Mutational analysis of a minibinder designed against anti-sigma factor ChrR

The target is the bacterial anti-sigma factor ChrR, of the cupin superfamily.

Target sequence: MNMTAIAGLPTRSVSDTDAPWVPLGEGKAFKPLRFLCDNRGFVELLRLEPGVEIGWHRHTGEVHAFNLQGTRELHTGERIGPGDYVYEPPGNTDRWRAIGEVPLVLLVVVMGEVDYLDADGEVSARYSAGTLQELYRRYCEEQSLEILDLAD

Starting binder sequence: MITEEELEERAAFRREAREILDALVKEVVALEKLFSSAGGGPLNSKIQDSLFNLKMQLYEMLADLDEEEEEDEERARRQ

Backbone model:
Amino acid sequence: MNMTAIAGLPTRSVSDTDAPWVPLGEGKAFKPLRFLCDNRGFVELLRLEPGVEIGWHRHTGEVHAFNLQGTRELHTGERIGPGDYVYEPPGNTDRWRAIGEVPLVLLVVVMGEVDYLDADGEVSARYSAGTLQELYRRYCEEQSLEILDLAD
Amino acid sequence: MITEEELEERAAFRREAREILDALVKEVVALEKLFSSAGGGPLNSKIQDSLFNLKMQLYEMLADLDEEEEEDEERARRQ
């Protein structure tokens, strides 16, 4: 049976081997899973090499995260390991880093946008579904990869 | 009420802006490649981070243009 003959059902999936790891700066990459319409948010796998930090940032909406591999340490000293779930309410501001010897991998559902903060607490960069989608598309073009239908 | 002429003027503006933004992205990517080939060091890493952030800001502008285009197309369908 050709599985494409039953395409059109509302369920949508992404194969691990089809979605690429897109570089997101030194020692960071994301694997896109969904871009929600109207810049409402995005779903991704996030990978950080050991010692790499996600600097001070603020979420405009809620975040749901689940560690798949490795450990991260929050600015509070709390450690989040494999199998751990983290909820962040809208407006949450934190900083964290990958620790240990293996790359950190987590599933992240981000509603809204991510505001990165400079030393003065001012927004210096903003990531949204739109900006990450543009980065993903351009990476695929550069690498001659097919662009998956991940948008709503 | 927005006129058909105004919609075309907005579209022409977006086309010009997109062309310039695409050119800027190209130059930033060229700089990223140059600095990534030069080897490590704290200053080099800081510059690479800055170039990546600049590229992401340009992508945000491009995404905003796309959003406006979609809004205008929907508005035109309703009129």
């Amino acid at each position: 049976m050709n599985m494409t003959a039953i395409a059109g059902l509302p369920t949508r999936s992404v194969s691990d081997t089809d979605a690429p790891w897109v570089p997101l700066g030194e020692g960071k990459a994301f694997k896109p899973l969904r871009f929600l319409c109207d810049n409402r948010g995005f779903v991704e796998l996030l990978r950080l090499e050991p010692g790499v930090e996600i600097g001070w940032h603020r979420h405009t909406g809620e975040v749901h995260a689940f560690n798949l591999q490795g450990t991260r340490e929050l600015h509070t000293g709390e450690r989040i390991g494999p199998g751990d779930y983290v909820y962040e309410p809208p407006g949450n501001t934190d900083r964290w880093r990958a620790i240990g010897e293996v790359p950190l991998v987590l599933l992240v559902v981000v509603m809204g946008e991510v505001d990165y903060l400079d030393a003065d607490g001012e927004v210096s960069a903003r990531y949204s579904a739109g900006t990450l989608q543009e980065l993903y598309r351009r990476y695929c073009e550069e690498q001659s990869l097919e662009i998956l239908d991940l948008a709503d | 009420m927005i006129t058909e002429e105004e919609l075309e003027e907005r579209a022409a503006f977006r086309r010009e802006a997109r062309e310039i933004l695409d050119a800027l992205v190209k130059e930033v990517v060229a700089l990223e490649k140059l600095f990534s080939s030069a080897g490590g060091g704290p200053l080099n890493s800081k510059i690479q981070d800055s170039l990546f952030n600049l590229k992401m800001q340009l992508y945000e502008m491009l995404a905003d243009l796309d959003e406006e285009e979609e809004e205008d197309e929907e508005r035109a369908r309703r009129q």

All structures are computer models, and the effects on binding are predicted by scoring their interfaces rather than measured.

1. A63V alters a residue in the binder's second helix, where alanine rests against target G130. Predicted affinity increases over the starting design. Valine keeps that contact and also reaches target T131. Glycine has no side chain and leaves room on the target helix, which the two added methyl groups probably help to fill. This variant becomes the parent sequence, the best design so far and the basis for further mutations.

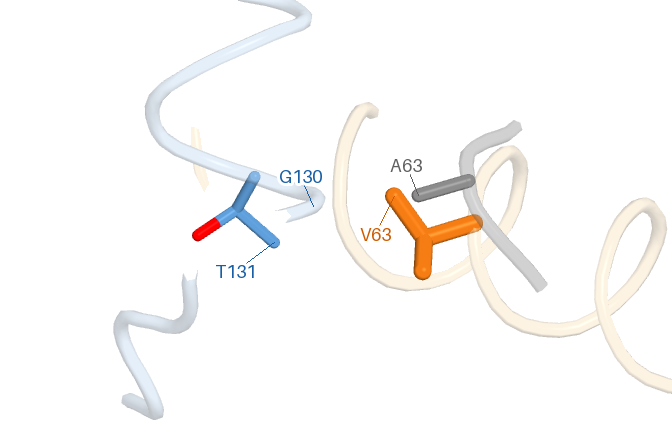
A63V beside target G130 and T131, with the old side chain in gray, the new one in orange and target residues in blue. Each close-up shows one of several predicted models, with close polar atoms joined by dashes; the text follows the consensus of the predictions, so the two can differ.

2. V25Y replaces a valine in the binder's first helix that lies against target R138. The variant is far inferior by the score, and the mutation is discarded. No reliable binding arrangement emerges, so there are no new contacts to interpret. The much larger ring may be hard to accommodate among the side chains that surround it in this parent sequence.

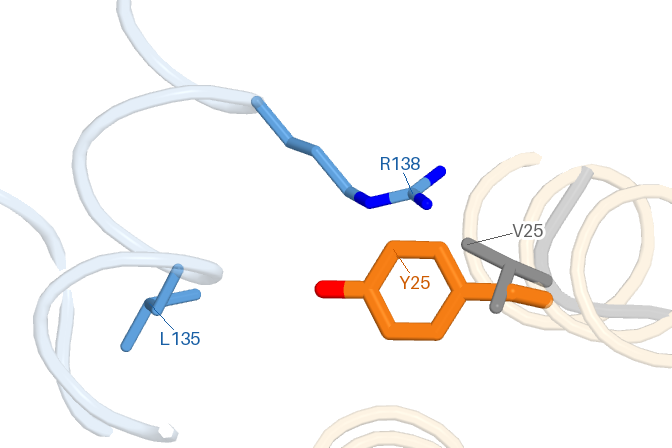
V25Y, overlaid on the pose of the parent sequence, with target L135 and R138.

3. E60F changes a second-helix glutamate that leans on target T131. The modelled interface deteriorates sharply, and E60 is retained. Phenylalanine touches target R126 as well as T131, so the loss comes despite wider contact. A rigid, nonpolar ring may suit these polar neighbors less well than a flexible side chain with a polar tip.

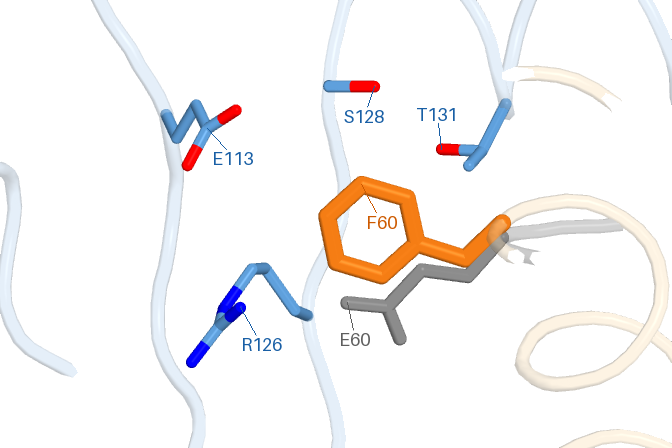
E60F with target E113, R126, S128 and T131.

4. N53I mutates a second-helix asparagine that only grazes target Y127. Predicted affinity is essentially unchanged, and the parent sequence stands. Isoleucine brushes target S124 and A125 instead. Neither side chain engages the target closely, which may be why exchanging a polar group for a hydrophobic one matters so little.

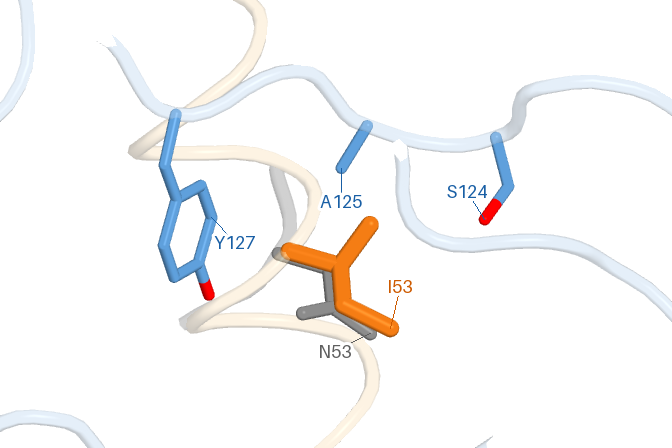
N53I with target S124, A125 and Y127.

5. M56F substitutes a second-helix methionine nestled against target Y127, T131 and L135. Predicted affinity decreases steeply, so methionine stays. Phenylalanine keeps these neighbors and adds target L132. Both side chains are hydrophobic, which suggests a problem of shape: methionine can bend to follow the surface, whereas a broad, flat ring may force less favorable packing.

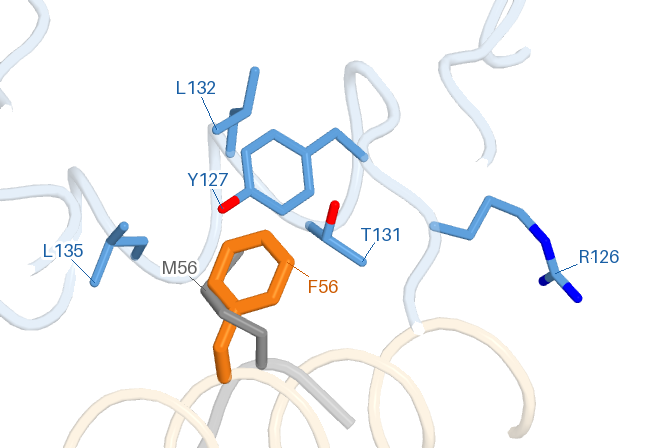
M56F with target R126, Y127, T131, L132 and L135.

6. L62I exchanges a second-helix leucine, in slight contact with target E134 and R138, for its isomer. The variant is level with the parent sequence by the score and is not adopted. Isoleucine makes the same light contacts. With size and hydrophobicity preserved, the position of the branch appears to matter little here.

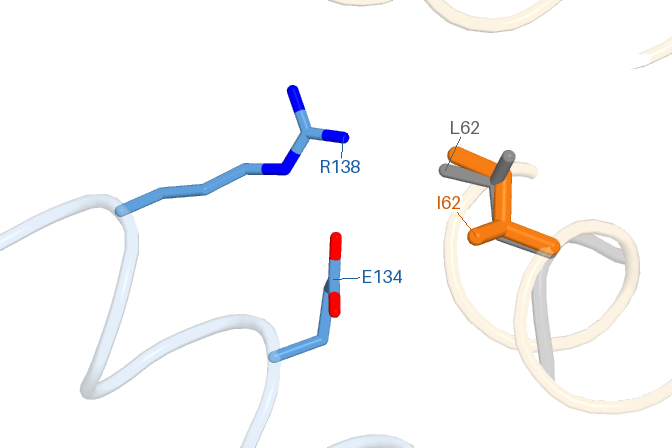
L62I with target E134 and R138.

7. V63Q replaces the second-helix valine that sits against target G130 and T131. The modelled interface deteriorates markedly, and V63 is kept. Glutamine touches G130 but loses T131. Elsewhere, binder F52 gains contact with target Y127, and binder D49 is no longer close to the like-charged target E26, but these shifts do not compensate. A long, polar side chain probably fills the space by T131 less well than a compact, nonpolar one.

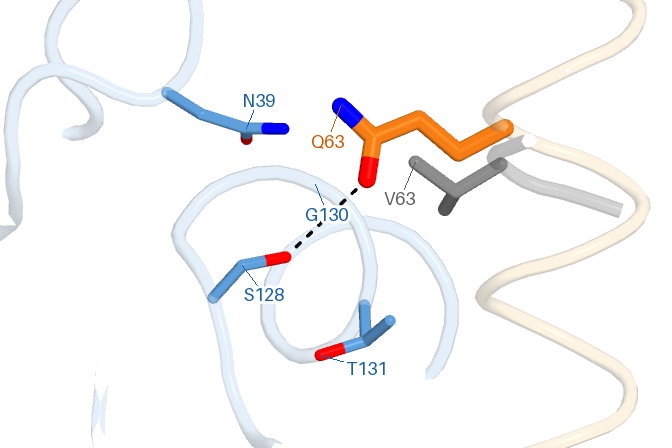
V63Q with target N39, S128, G130 and T131.

8. V25Q changes the first-helix valine that rests on target R138. Predicted affinity decreases, and the mutation is not carried forward. Glutamine still lies against R138, so the contacts alone do not explain the difference. One possibility is that its amide, which shows no hydrogen bond to the target, is a poorer partner for the arginine side chain than a nonpolar surface is.

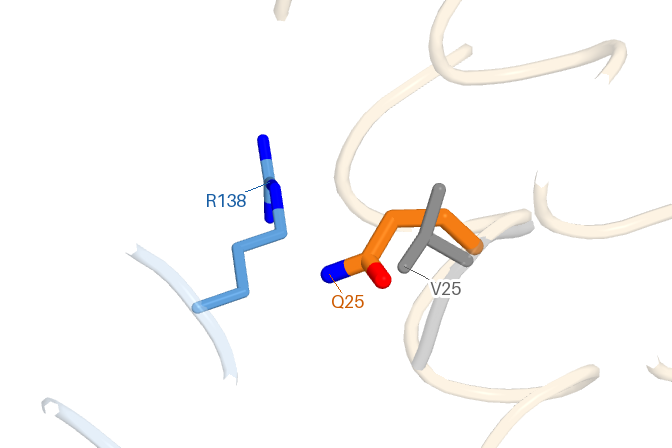
V25Q with target R138.

9. Y59F removes the hydroxyl from a second-helix tyrosine that lies across target E134, L135 and R138. The modelled interface is about as good as before, leaving the parent sequence in place. Phenylalanine preserves these contacts and adds target T131, while binder E60 gains a hydrogen bond to the backbone of target R126. The hydroxyl seems dispensable, suggesting that this position contributes mainly through nonpolar packing.

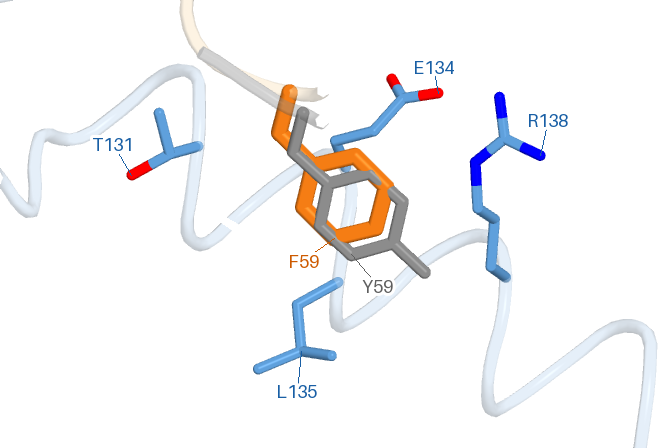
Y59F with target T131, E134, L135 and R138.

10. L62A shortens the second-helix leucine that brushes target E134 and R138. The variant is greatly inferior by the score and is set aside. Alanine makes no persistent contact with the target. The penalty is larger than such light contacts would suggest. Since isoleucine is tolerated, hydrophobic bulk here may support neighboring side chains or the packing of the binder's own helices.

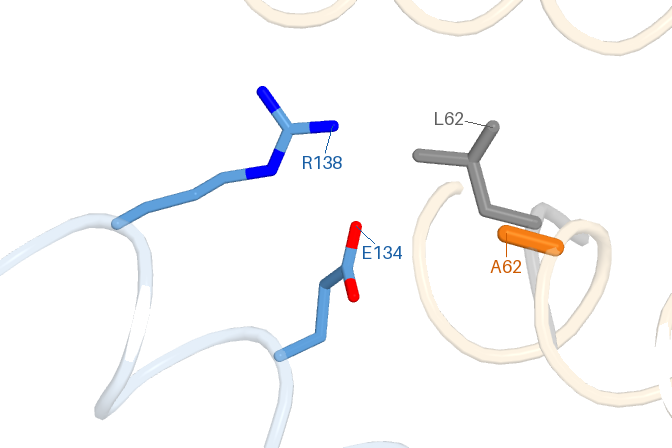
L62A with target E134 and R138.

11. S45Q lengthens a second-helix serine that makes glancing contact with target E26, a loop residue. Predicted affinity holds steady, and the parent sequence keeps its serine. Glutamine rests against E26 and forms a hydrogen bond with it. Such a bond may bring little net benefit, because both groups give up interactions with water to make it.

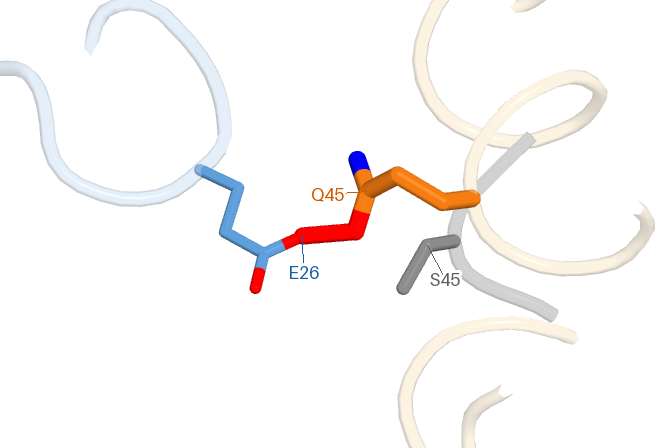
S45Q with target E26.

12. E70K reverses the charge of a second-helix residue that has no lasting contact with the target. The score does not meaningfully separate the variant from the parent sequence, which is retained. Lysine forms a salt bridge with target D38. The charges are complementary, but this pair is probably exposed to water, where screening and the cost of ordering a flexible side chain can offset the attraction.

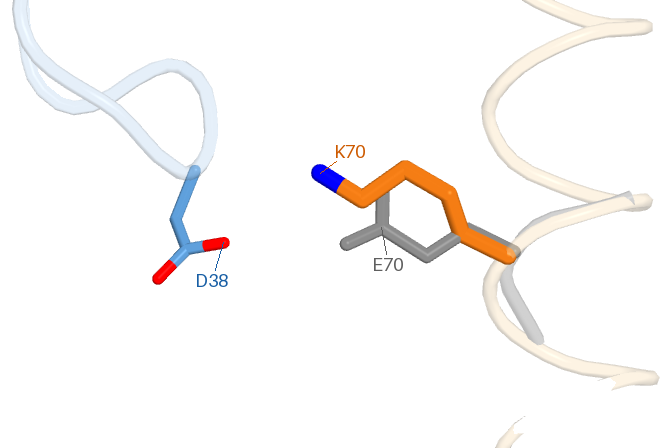
E70K with target D38.

13. E67Y replaces a second-helix glutamate that just reaches target N39. The modelled interface shows no clear change in quality, and the mutation is left out. Tyrosine lies against N39 and hydrogen-bonds to it, and binder Y59 gains contact with target T131. As at positions 45 and 70, an added polar interaction away from the central hydrophobic patch seems to count for little.

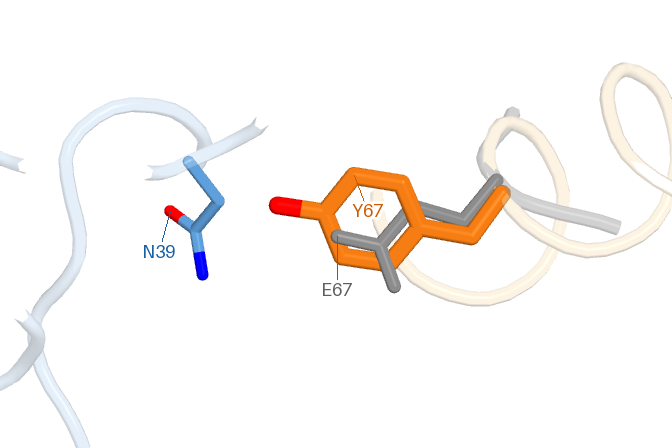
E67Y with target N39.

14. D22W substitutes a first-helix aspartate that forms a salt bridge with target R138. Predicted affinity decreases drastically, so D22 remains. The model finds no dependable placement for this binder on the target. Loss of the charge pair is a plausible cause, but the mutation also introduces a very bulky ring, and the two effects cannot be separated.

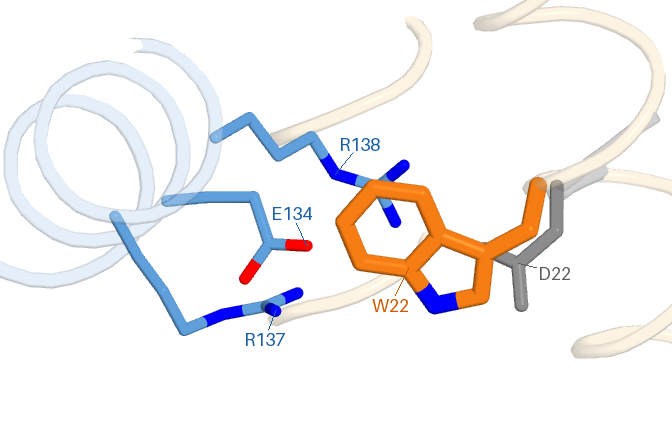
D22W, overlaid on the pose of the parent sequence, with target E134, R137 and R138.

15. Y59I changes the second-helix tyrosine that contacts target E134, L135 and R138. The variant is superior by the score, and A63V/Y59I becomes the parent sequence. Isoleucine keeps these neighbors and adds target T131, while binder V29 comes to rest against target E142. Phenylalanine also reaches T131 without a benefit, so that contact alone is unlikely to be the reason. The smaller, branched side chain may let the binder settle more snugly against the target helix than either ring does.

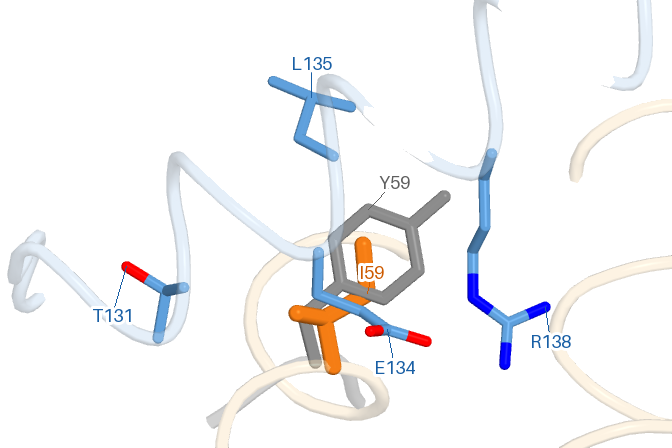
Y59I with target T131, E134, L135 and R138.

16. V25Y replaces the first-helix valine against target R138, now in the A63V/Y59I background. The modelled interface improves, and the parent sequence becomes A63V/Y59I/V25Y. Tyrosine lies against R138, where an aromatic face can interact favorably with the positively charged side chain. The gain comes even though binder E60 loosens its contact with target T131 and binder D66 approaches the like-charged target E134. The same mutation is strongly unfavorable in variant 2, which differs only in having Y59. Because positions 25 and 59 both border R138, a likely explanation is that two tyrosines crowd each other, whereas I59 leaves room for the ring.

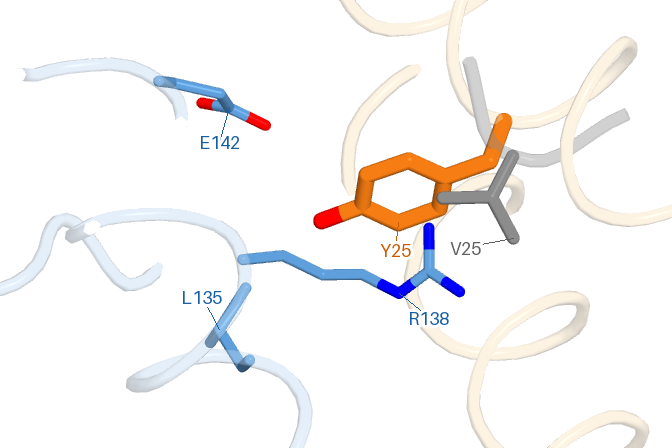
V25Y with target L135, R138 and E142.

17. E60Q neutralizes the second-helix glutamate, which in this parent sequence only skims target R126 and T131. Predicted affinity stays about the same, and the mutation is not taken up. Glutamine makes the same slight contacts. The negative charge therefore seems unimportant in this background. Together with the result for phenylalanine, this suggests a preference for a flexible, polar side chain.

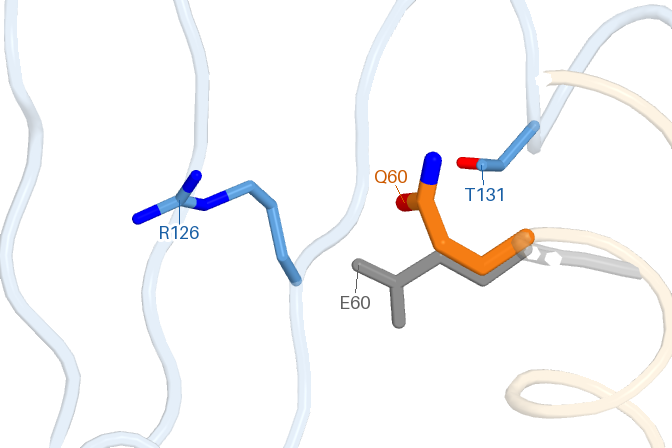
E60Q with target R126 and T131.

The best design overall is A63V/Y59I/V25Y. It is far superior to the starting design by the score, and its interface is modelled with confidence.

Final binder sequence: MITEEELEERAAFRREAREILDALYKEVVALEKLFSSAGGGPLNSKIQDSLFNLKMQLIEMLVDLDEEEEEDEERARRQ

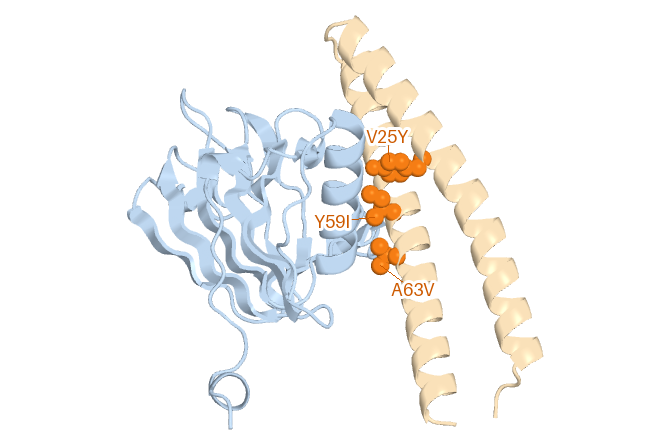
The whole final complex, with the target in pale blue, the binder in pale orange and the side chains that differ from the starting design as orange spheres.

The predictions favor a binder that lays well-fitted hydrophobic side chains along the target's helical surface around T131 and L135. Binder F52, which is never varied, covers target L24, G25 and L135, and M56 meets target Y127 and L135. Position 56 favors flexible methionine over phenylalanine. Position 59, against target T131, E134 and L135, favors branched isoleucine over either ring tested, and position 63, against T131, favors valine over alanine or glutamine. Position 62 appears to need the bulk of leucine or isoleucine despite making little direct contact.

Target R138 is the other focus. The predictions favor keeping its salt bridge with binder D22 and placing a tyrosine against it from position 25, provided that position 59 has been reduced to isoleucine. Binder V29 extends this face to target E142.

Polar additions at binder positions 45, 67 and 70 bring no predicted gain, even when they form hydrogen bonds or a salt bridge, and S45 itself bonds to target E26 in the final model. Binder D49 and D66 remain near the like-charged target E26 and E134, and the effect of replacing them is untested. The predictions argue against large rings at binder positions 22, 56 and 60, glutamine at 25 or 63, alanine at 62, and tyrosines at 25 and 59 together.